Side-chain changes in a minibinder against LptC

The target is the LPS export ABC transporter periplasmic protein LptC from Bacteroidales, possibly just one domain of it.

Target sequence: MRNNVWKIIMLTGILASTSCKEKSFDYEYRIVNDQPCDVILKFTLDKNNVSYEDTIAPSTDTLIYLREDVTGNEVWDVETSAQVYPFKEITAYRMTEPVDTSKNLKLRRMWEGVMETTKYGEERGVYSLHLVDSVFNKTILAPTDTTSSDSTITE

The starting design is a 68-residue minibinder: QYYESEYYYRIVLLNYRGKEYLALIIFDKKDDSGEKDYVPFRNMSKEDLIKYGEKLSKDNGIDYEEEL

The predicted pose of the binder on its target:
């Protein structure tokens, strides 16, 4: 029997002046590059099936997608999907030697979701994914066996 | 009648929570909600972002409105 009475208070008055909208929210999607190297991020948005790419510097928290003035309750579908809502695909490549590819980043459980309410009553959902080591798959191209075959002193 | 693209892009300077981003705003031609969607970038010059937006437009059949 959970009723979240706080949301009722936030709806009073302000939405009544907006004829077409009951409530609107902003949603931030952020990547935090915890790696000591550049990370190339590639993602495809579900809404338009277009793919995007950018480079995220080490130790940087950056906004990768913003949905502004979203109406309805779709933002708080945090528990309704196994995947993060806006992304059809999302993958990171940490620029190590060799390059290391991330796991499937569209899984909802890899993201931290927080509802923020400002002192002015603005509401925003903030989704953050930290690119820690465990997010990446180790490549099989790490130090090869060339050392054993190249040690030819008399072979 | 319809020319396949439901969206178009414009380059904007997004100021969000005290940070500036050079961004593509995605316009839905069938806008019924007023939602504004932004794809910000950190490592592109304005010139490079213009080229990127034009390439996205060409490759995906998306109209591209140049910035004001």
């Amino acid at each position: 029997m959970r009723n979240n009475v706080w949301k009722i208070i936030m709806l009073t008055g302000i939405l009544a002046s907006t004829s077409c909208k009951e409530k609107s929210f902003d949603y931030e999607y952020r990547i935090v590059n915890d790696q000591p190297c550049d990370v190339i991020l590639k993602f495809t948005l579900d809404k338009n099936n277009v793919s995007y790419e950018d480079t995220i510097a080490p130790s940087t928290d950056t906004l990768i997608y913003l949905r502004e003035d979203v109406t309805g309750n779709e933002v708080w579908d945090v528990e309704t999907s196994a995947q993060v809502y806006p992304f059809k695909e999302i993958t990171a490549y940490r620029m190590t030697e060799p390059v290391d590819t991330s796991k499937n980043l569209k899984l909802r459980r890899m993201w931290e979701g927080v509802m923020e309410t400002t002192k002015y009553g603005e509401e925003r959902g903030v989704y953050s994914l930290h690119l820690v080591d465990s997010v990446f798959n180790k490549t099989i191209l790490a130090p090869t066996d060339t050392t054993s075959s190249d040690s030819t002193i008399t072979e | 009648q319809y020319y396949e693209s439901e969206y178009y892009y414009r380059i904007v300077l997004l100021n969000y929570r005290g940070k500036e981003y050079l961004a593509l705003i995605i316009f839905d031609k069938k806008d019924d909600s007023g939602e504004k969607d932004y794809v910000p970038f950190r490592n592109m010059s304005k010139e490079d972002l213009i080229k990127y937006g034009e390439k996205l437009s060409k490759d995906n059949g998306i109209d591209y409105e140049e910035e004001l």

Its third strand pairs with a target strand, with backbone hydrogen bonds from binder K36 and Y38 to target E68 and L66, respectively. Further along, binder V39 lies against target Y52 and Y65, and binder P40 against target L63 and I64. The binder's first strand reaches target K47, N48, L66 and E28, while its helix rests on target V50 and Y52. All structures and outcomes here are computed predictions that no experiment has checked.

Changes are always in the binder, and target residues are labelled as such.

1. With K36R, predicted binding is essentially unaffected. Arginine keeps the backbone hydrogen bond to target E68 and the salt bridge to target D69, and adds packing and a salt bridge with target E68. Either positive side chain seems to suit this acidic spot, so the starting design remains the current lead.

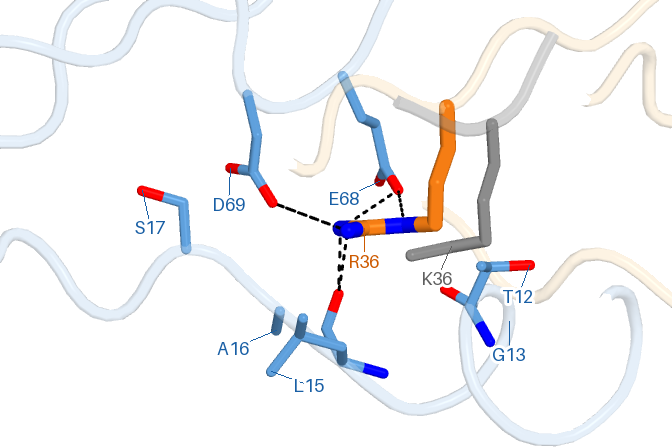
K36R near target E68 and D69, with the old side chain gray, the new one orange and target residues blue. The close-ups each come from a single predicted structure, whose polar contacts are dashed; some don't hold up in repeat predictions, and the text doesn't count them.

2. For L24A, the predicted outcome is a loss of affinity. L24, on the second strand, only grazes target Y52. Alanine makes no stable contact, and binder F41 now leans on that tyrosine. So little direct contact is lost that the leucine may matter more for the binder's own packing. It stays.

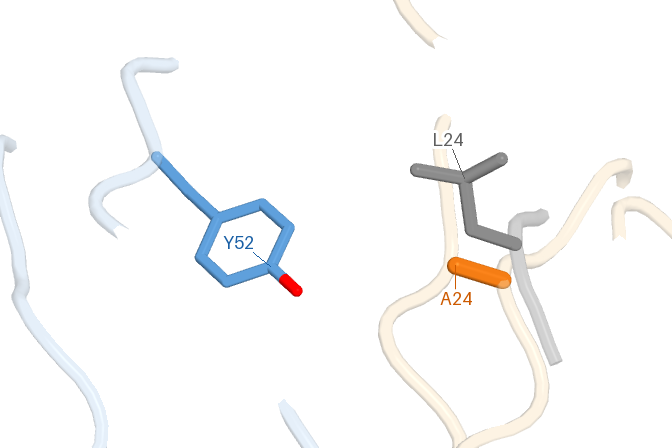
L24A beside target Y52.

3. In the D37S/Y38F variant, the modelled interaction is about as strong as before. On the pairing strand, serine still hydrogen-bonds to target Y65 but no longer touches target K47. Phenylalanine keeps the backbone pairing and the packing against target L66 and E68, losing the hydroxyl's bond to the latter. The pair is tolerated but not carried forward.

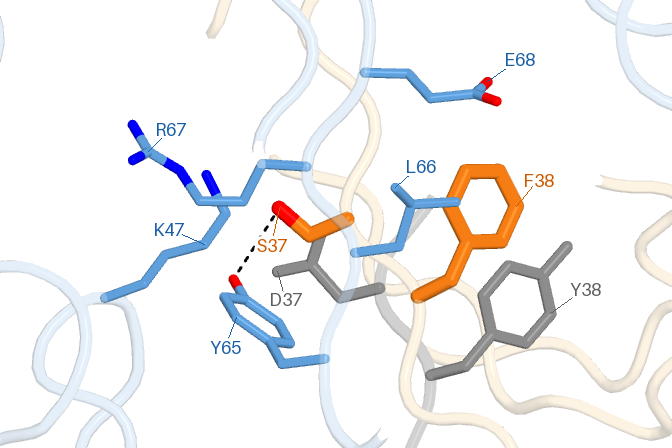
D37S/Y38F with target K47, Y65, L66 and E68.

4. With Y16V/E35Y, predicted binding suffers badly. Y16 hydrogen-bonds to target E28 and covers target L66; the shorter valine does neither, though it touches target E28 and L63. Tyrosine at loop position 35 trades a salt bridge to target R67 and contact with target V70 for a hydrogen bond to target Y85. Either change could be responsible, and both are dropped.

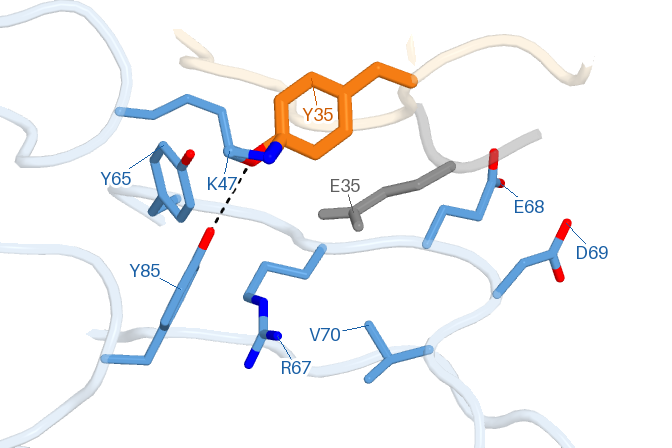
E35Y among target R67, V70 and Y85.

5. For R17E, the prediction is little change in affinity. The loop arginine forms salt bridges with target E28 and E116 but sits near the positive target R124. Glutamate reverses the arrangement, pairing with target R124 while facing the negative target E28. This mixed patch seems to offer either charge a compromise, and R17 stays.

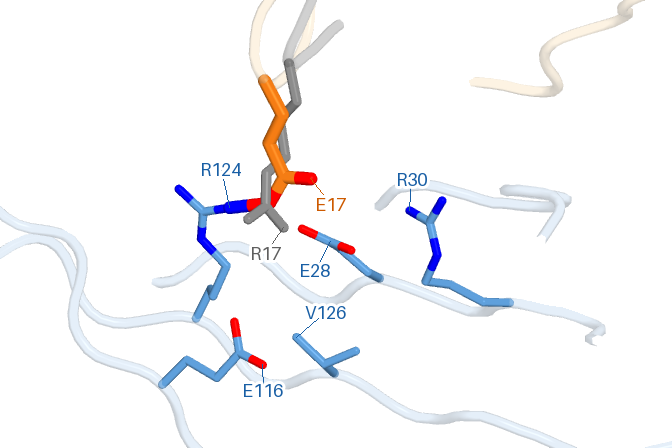
R17E with target E28, E116 and R124.

6. In the L14A variant, the computed interaction is greatly weakened. L14 reaches from the first strand to target L66, and alanine is too short to follow. Binder Y21 also loses its contact with target L63, as does binder D37 with target K47. The leucine probably provides a hydrophobic anchor that helps seat its surroundings, and it is retained.

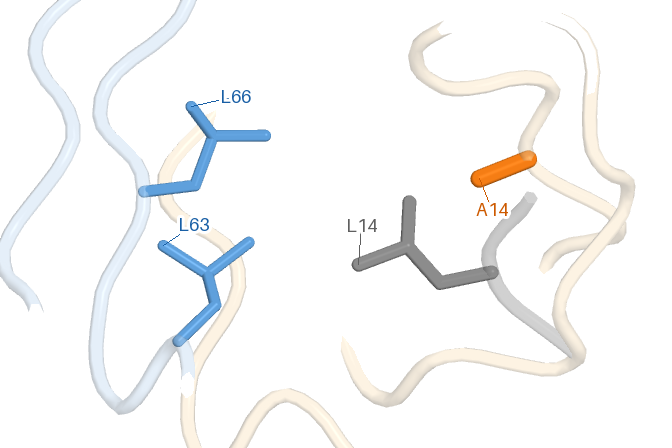
L14A near target L63 and L66.

7. With Y7F/N43K, expected binding stays about level. Phenylalanine still lies against target K47 and N48, without tyrosine's hydrogen bond to the target K47 backbone. In the loop after the third strand, N43 only brushes target T55, and lysine finds no lasting partner. The current lead is unchanged.

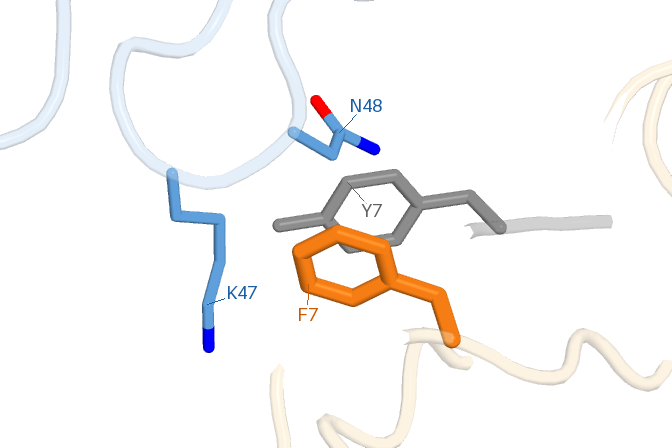
Y7F beside target K47 and N48.

8. For R42K, the predicted outcome is roughly unchanged affinity. The loop arginine rests on target T62, whereas lysine only skims target D54 and T62. Another long, positive side chain appears adequate in this background, but it offers no gain and is not adopted.

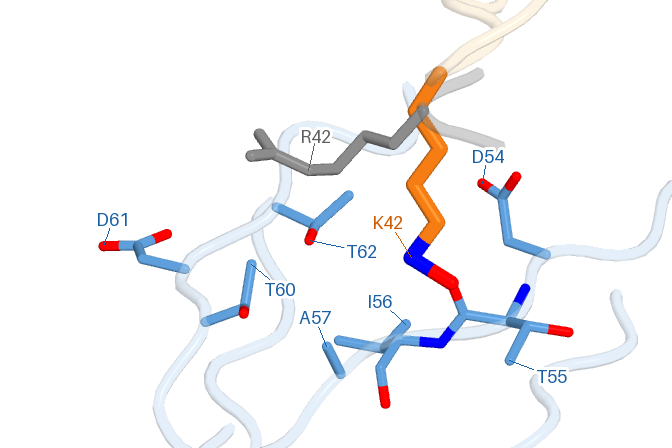
R42K near target D54 and T62.

9. In the variant with Y7F alone, the modelled interaction is strengthened, and this becomes the current lead. The ring keeps its contacts with target K47 and N48 while losing the hydrogen bond, and binder Y9 now settles against target Y52. The benefit may come from that indirect adjustment, since the local contacts do not explain it. Comparison with step 7 suggests that N43K cancels the gain.

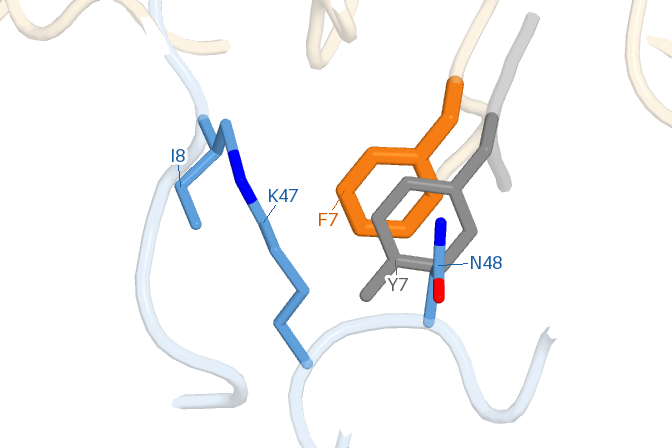
Y7F with target I8, K47 and N48.

10. With K36D, predicted binding suffers. The backbone bond to target E68 survives, but the salt bridge to target D69 is gone and a negative charge now sits beside both acids. Lost attraction and added repulsion would fit both this result and the tolerance for arginine in step 1. K36 stays.

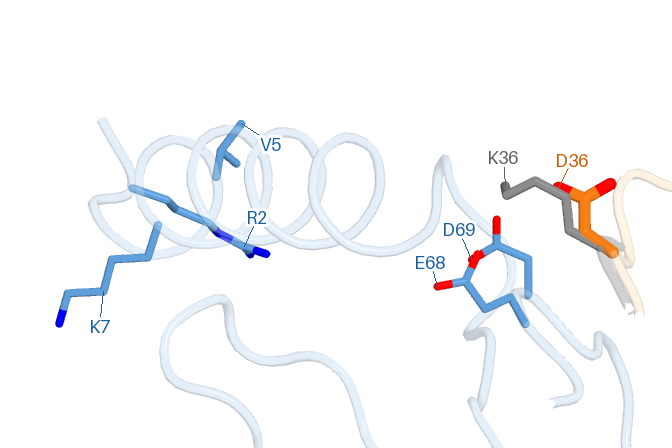
K36D near target E68 and D69.

11. For E35N, the prediction is no real change in affinity. Asparagine gives up the salt bridge to target R67 and contact with target V70, but hydrogen-bonds to target K47 and the target E68 backbone. It also removes a negative charge near target E74. These effects may balance, and E35 stays. Losing that salt bridge is therefore unlikely to explain step 4 by itself.

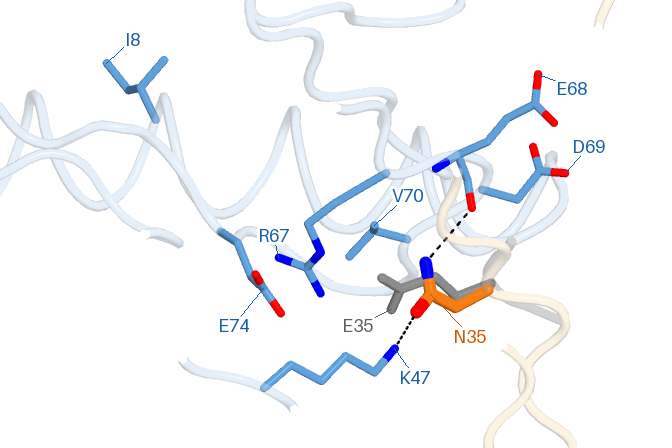
E35N among target K47, R67, E68, V70 and E74.

12. In the N43S/K46R variant, the computed interaction is stronger, and both changes join Y7F in the current lead. N43, which by now hydrogen-bonds to the target T55 backbone, gives way to a serine that bonds to target D54. Helix position 46 has no persistent target contact with either side chain. A small hydroxyl suits an aspartate partner, but neither change is tested alone, so the credit cannot be assigned.

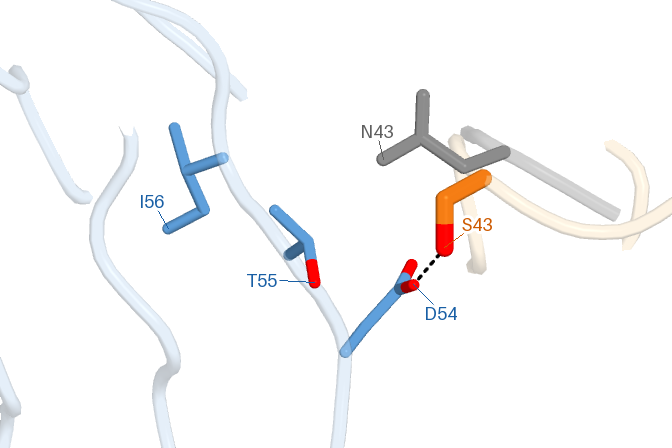
N43S beside target D54, T55 and I56.

13. With N15K/M44K, predicted binding falls sharply. Position 15, on the first strand, has no stable target contact before or after. M44 lightly touches target E53, and lysine hydrogen-bonds to that residue's backbone, yet binder Y9 loses both its hydrogen bond and its packing with target Y52. One or both lysines may disturb how the binder sits, and neither is kept.

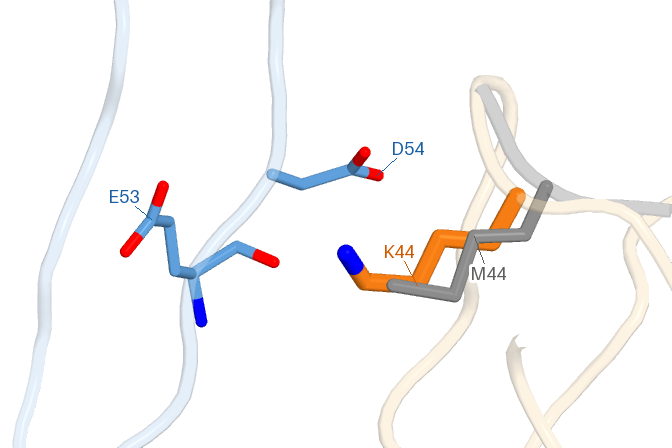
M44K near target E53 and D54.

14. For P40V, the predicted outcome is a large loss of affinity. Proline fits against target L63 and I64, while valine holds no contact and the binder shifts. Binder Y9 loses its packing with target Y52, L14 leaves target L66, and R17 loses its salt bridge to target E116. Valine is also hydrophobic, so proline's shape and backbone restraint are probably what count. P40 stays.

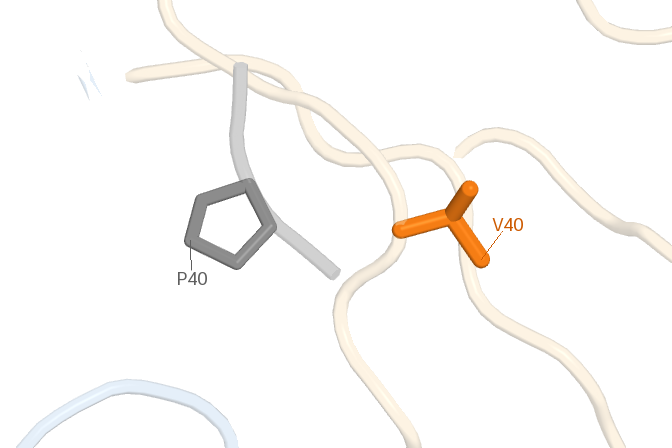
P40V, with the earlier binder superimposed on the variant's pose.

15. In the R42L/M44K variant, the modelled interaction is far weaker, with no reliable bound arrangement. In the current lead, R42 makes a salt bridge and a backbone hydrogen bond with target D54, rests on and bonds to target T62, and bonds to the target L63 backbone. Leucine's side chain cannot supply those polar contacts. However, M44K, next to target E53, also features in the large loss at step 13, so either change could be responsible. Both are dropped.

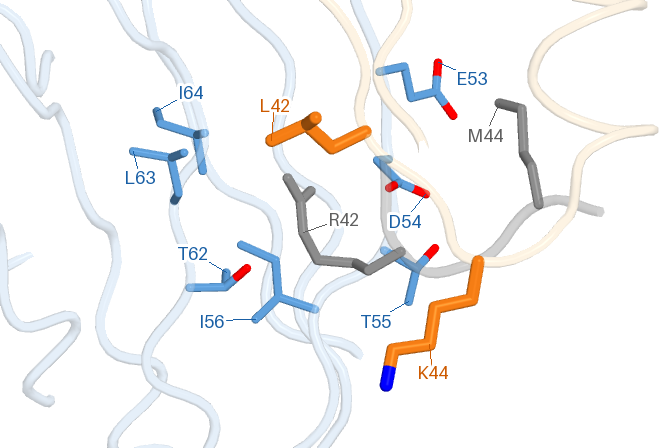
R42L/M44K superimposed on the earlier design's pose, with target E53, D54, T62 and L63.

16. With S33Q, expected binding declines. The loop serine makes only glancing contact with target T71, and glutamine finds no regular partner. Elsewhere, binder Y16 gains a hydrogen bond to target R124, while binder Y9 loses its packing with target Y52. That loss may contribute, though the local contacts give no clear reason. S33 stays.

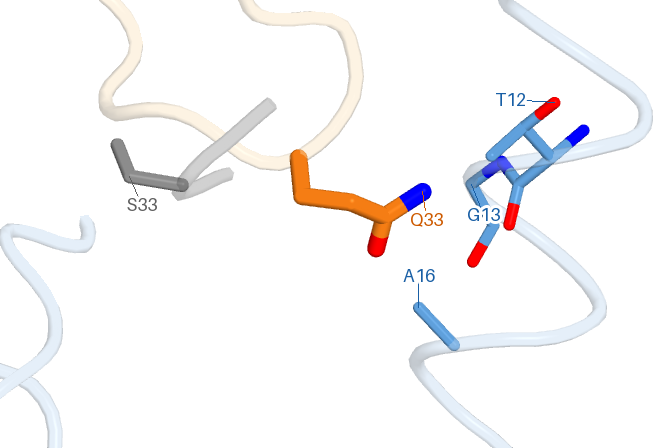
S33Q near target T12, G13 and A16.

The best design overall carries Y7F/N43S/K46R. It is predicted to bind better than the start, and its interface is modelled with confidence.

Final sequence: QYYESEFYYRIVLLNYRGKEYLALIIFDKKDDSGEKDYVPFRSMSREDLIKYGEKLSKDNGIDYEEEL

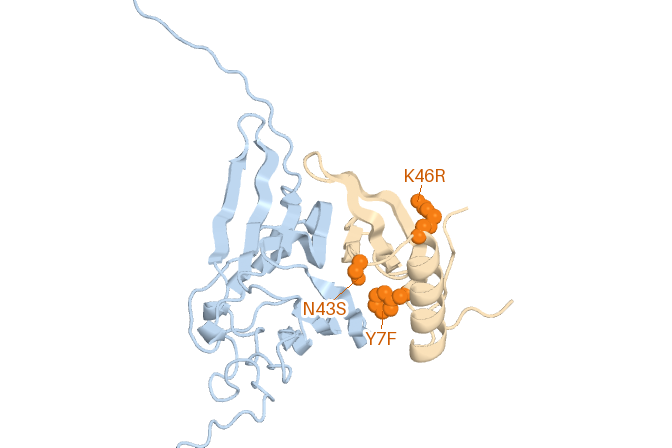
The whole final complex, with the target pale blue, the binder pale orange and the Y7F/N43S/K46R side chains as orange spheres.

For this target, the predictions favor a binder strand paired with target L66 and E68, supported by proline at 40 against target L63 and I64 and by leucine at 14 against target L66. They prefer phenylalanine to tyrosine at 7, and a positive side chain at 36 beside target E68 and D69. Contact between binder Y9 and target Y52 appears with one gain and disappears in several losses, so it looks worth preserving. Near target D54, the favored design has arginine at 42 and serine at 43, the latter tested only together with R46.

There is more latitude at binder position 17, and with E35N or D37S/Y38F. The predictions argue against alanine at 14 or 24, valine at 40, aspartate at 36 and glutamine at 33, and probably lysine at 43. They also strongly disfavor Y16V/E35Y and both pairs containing M44K, so keeping Y16, R42 and M44 is the cautious choice.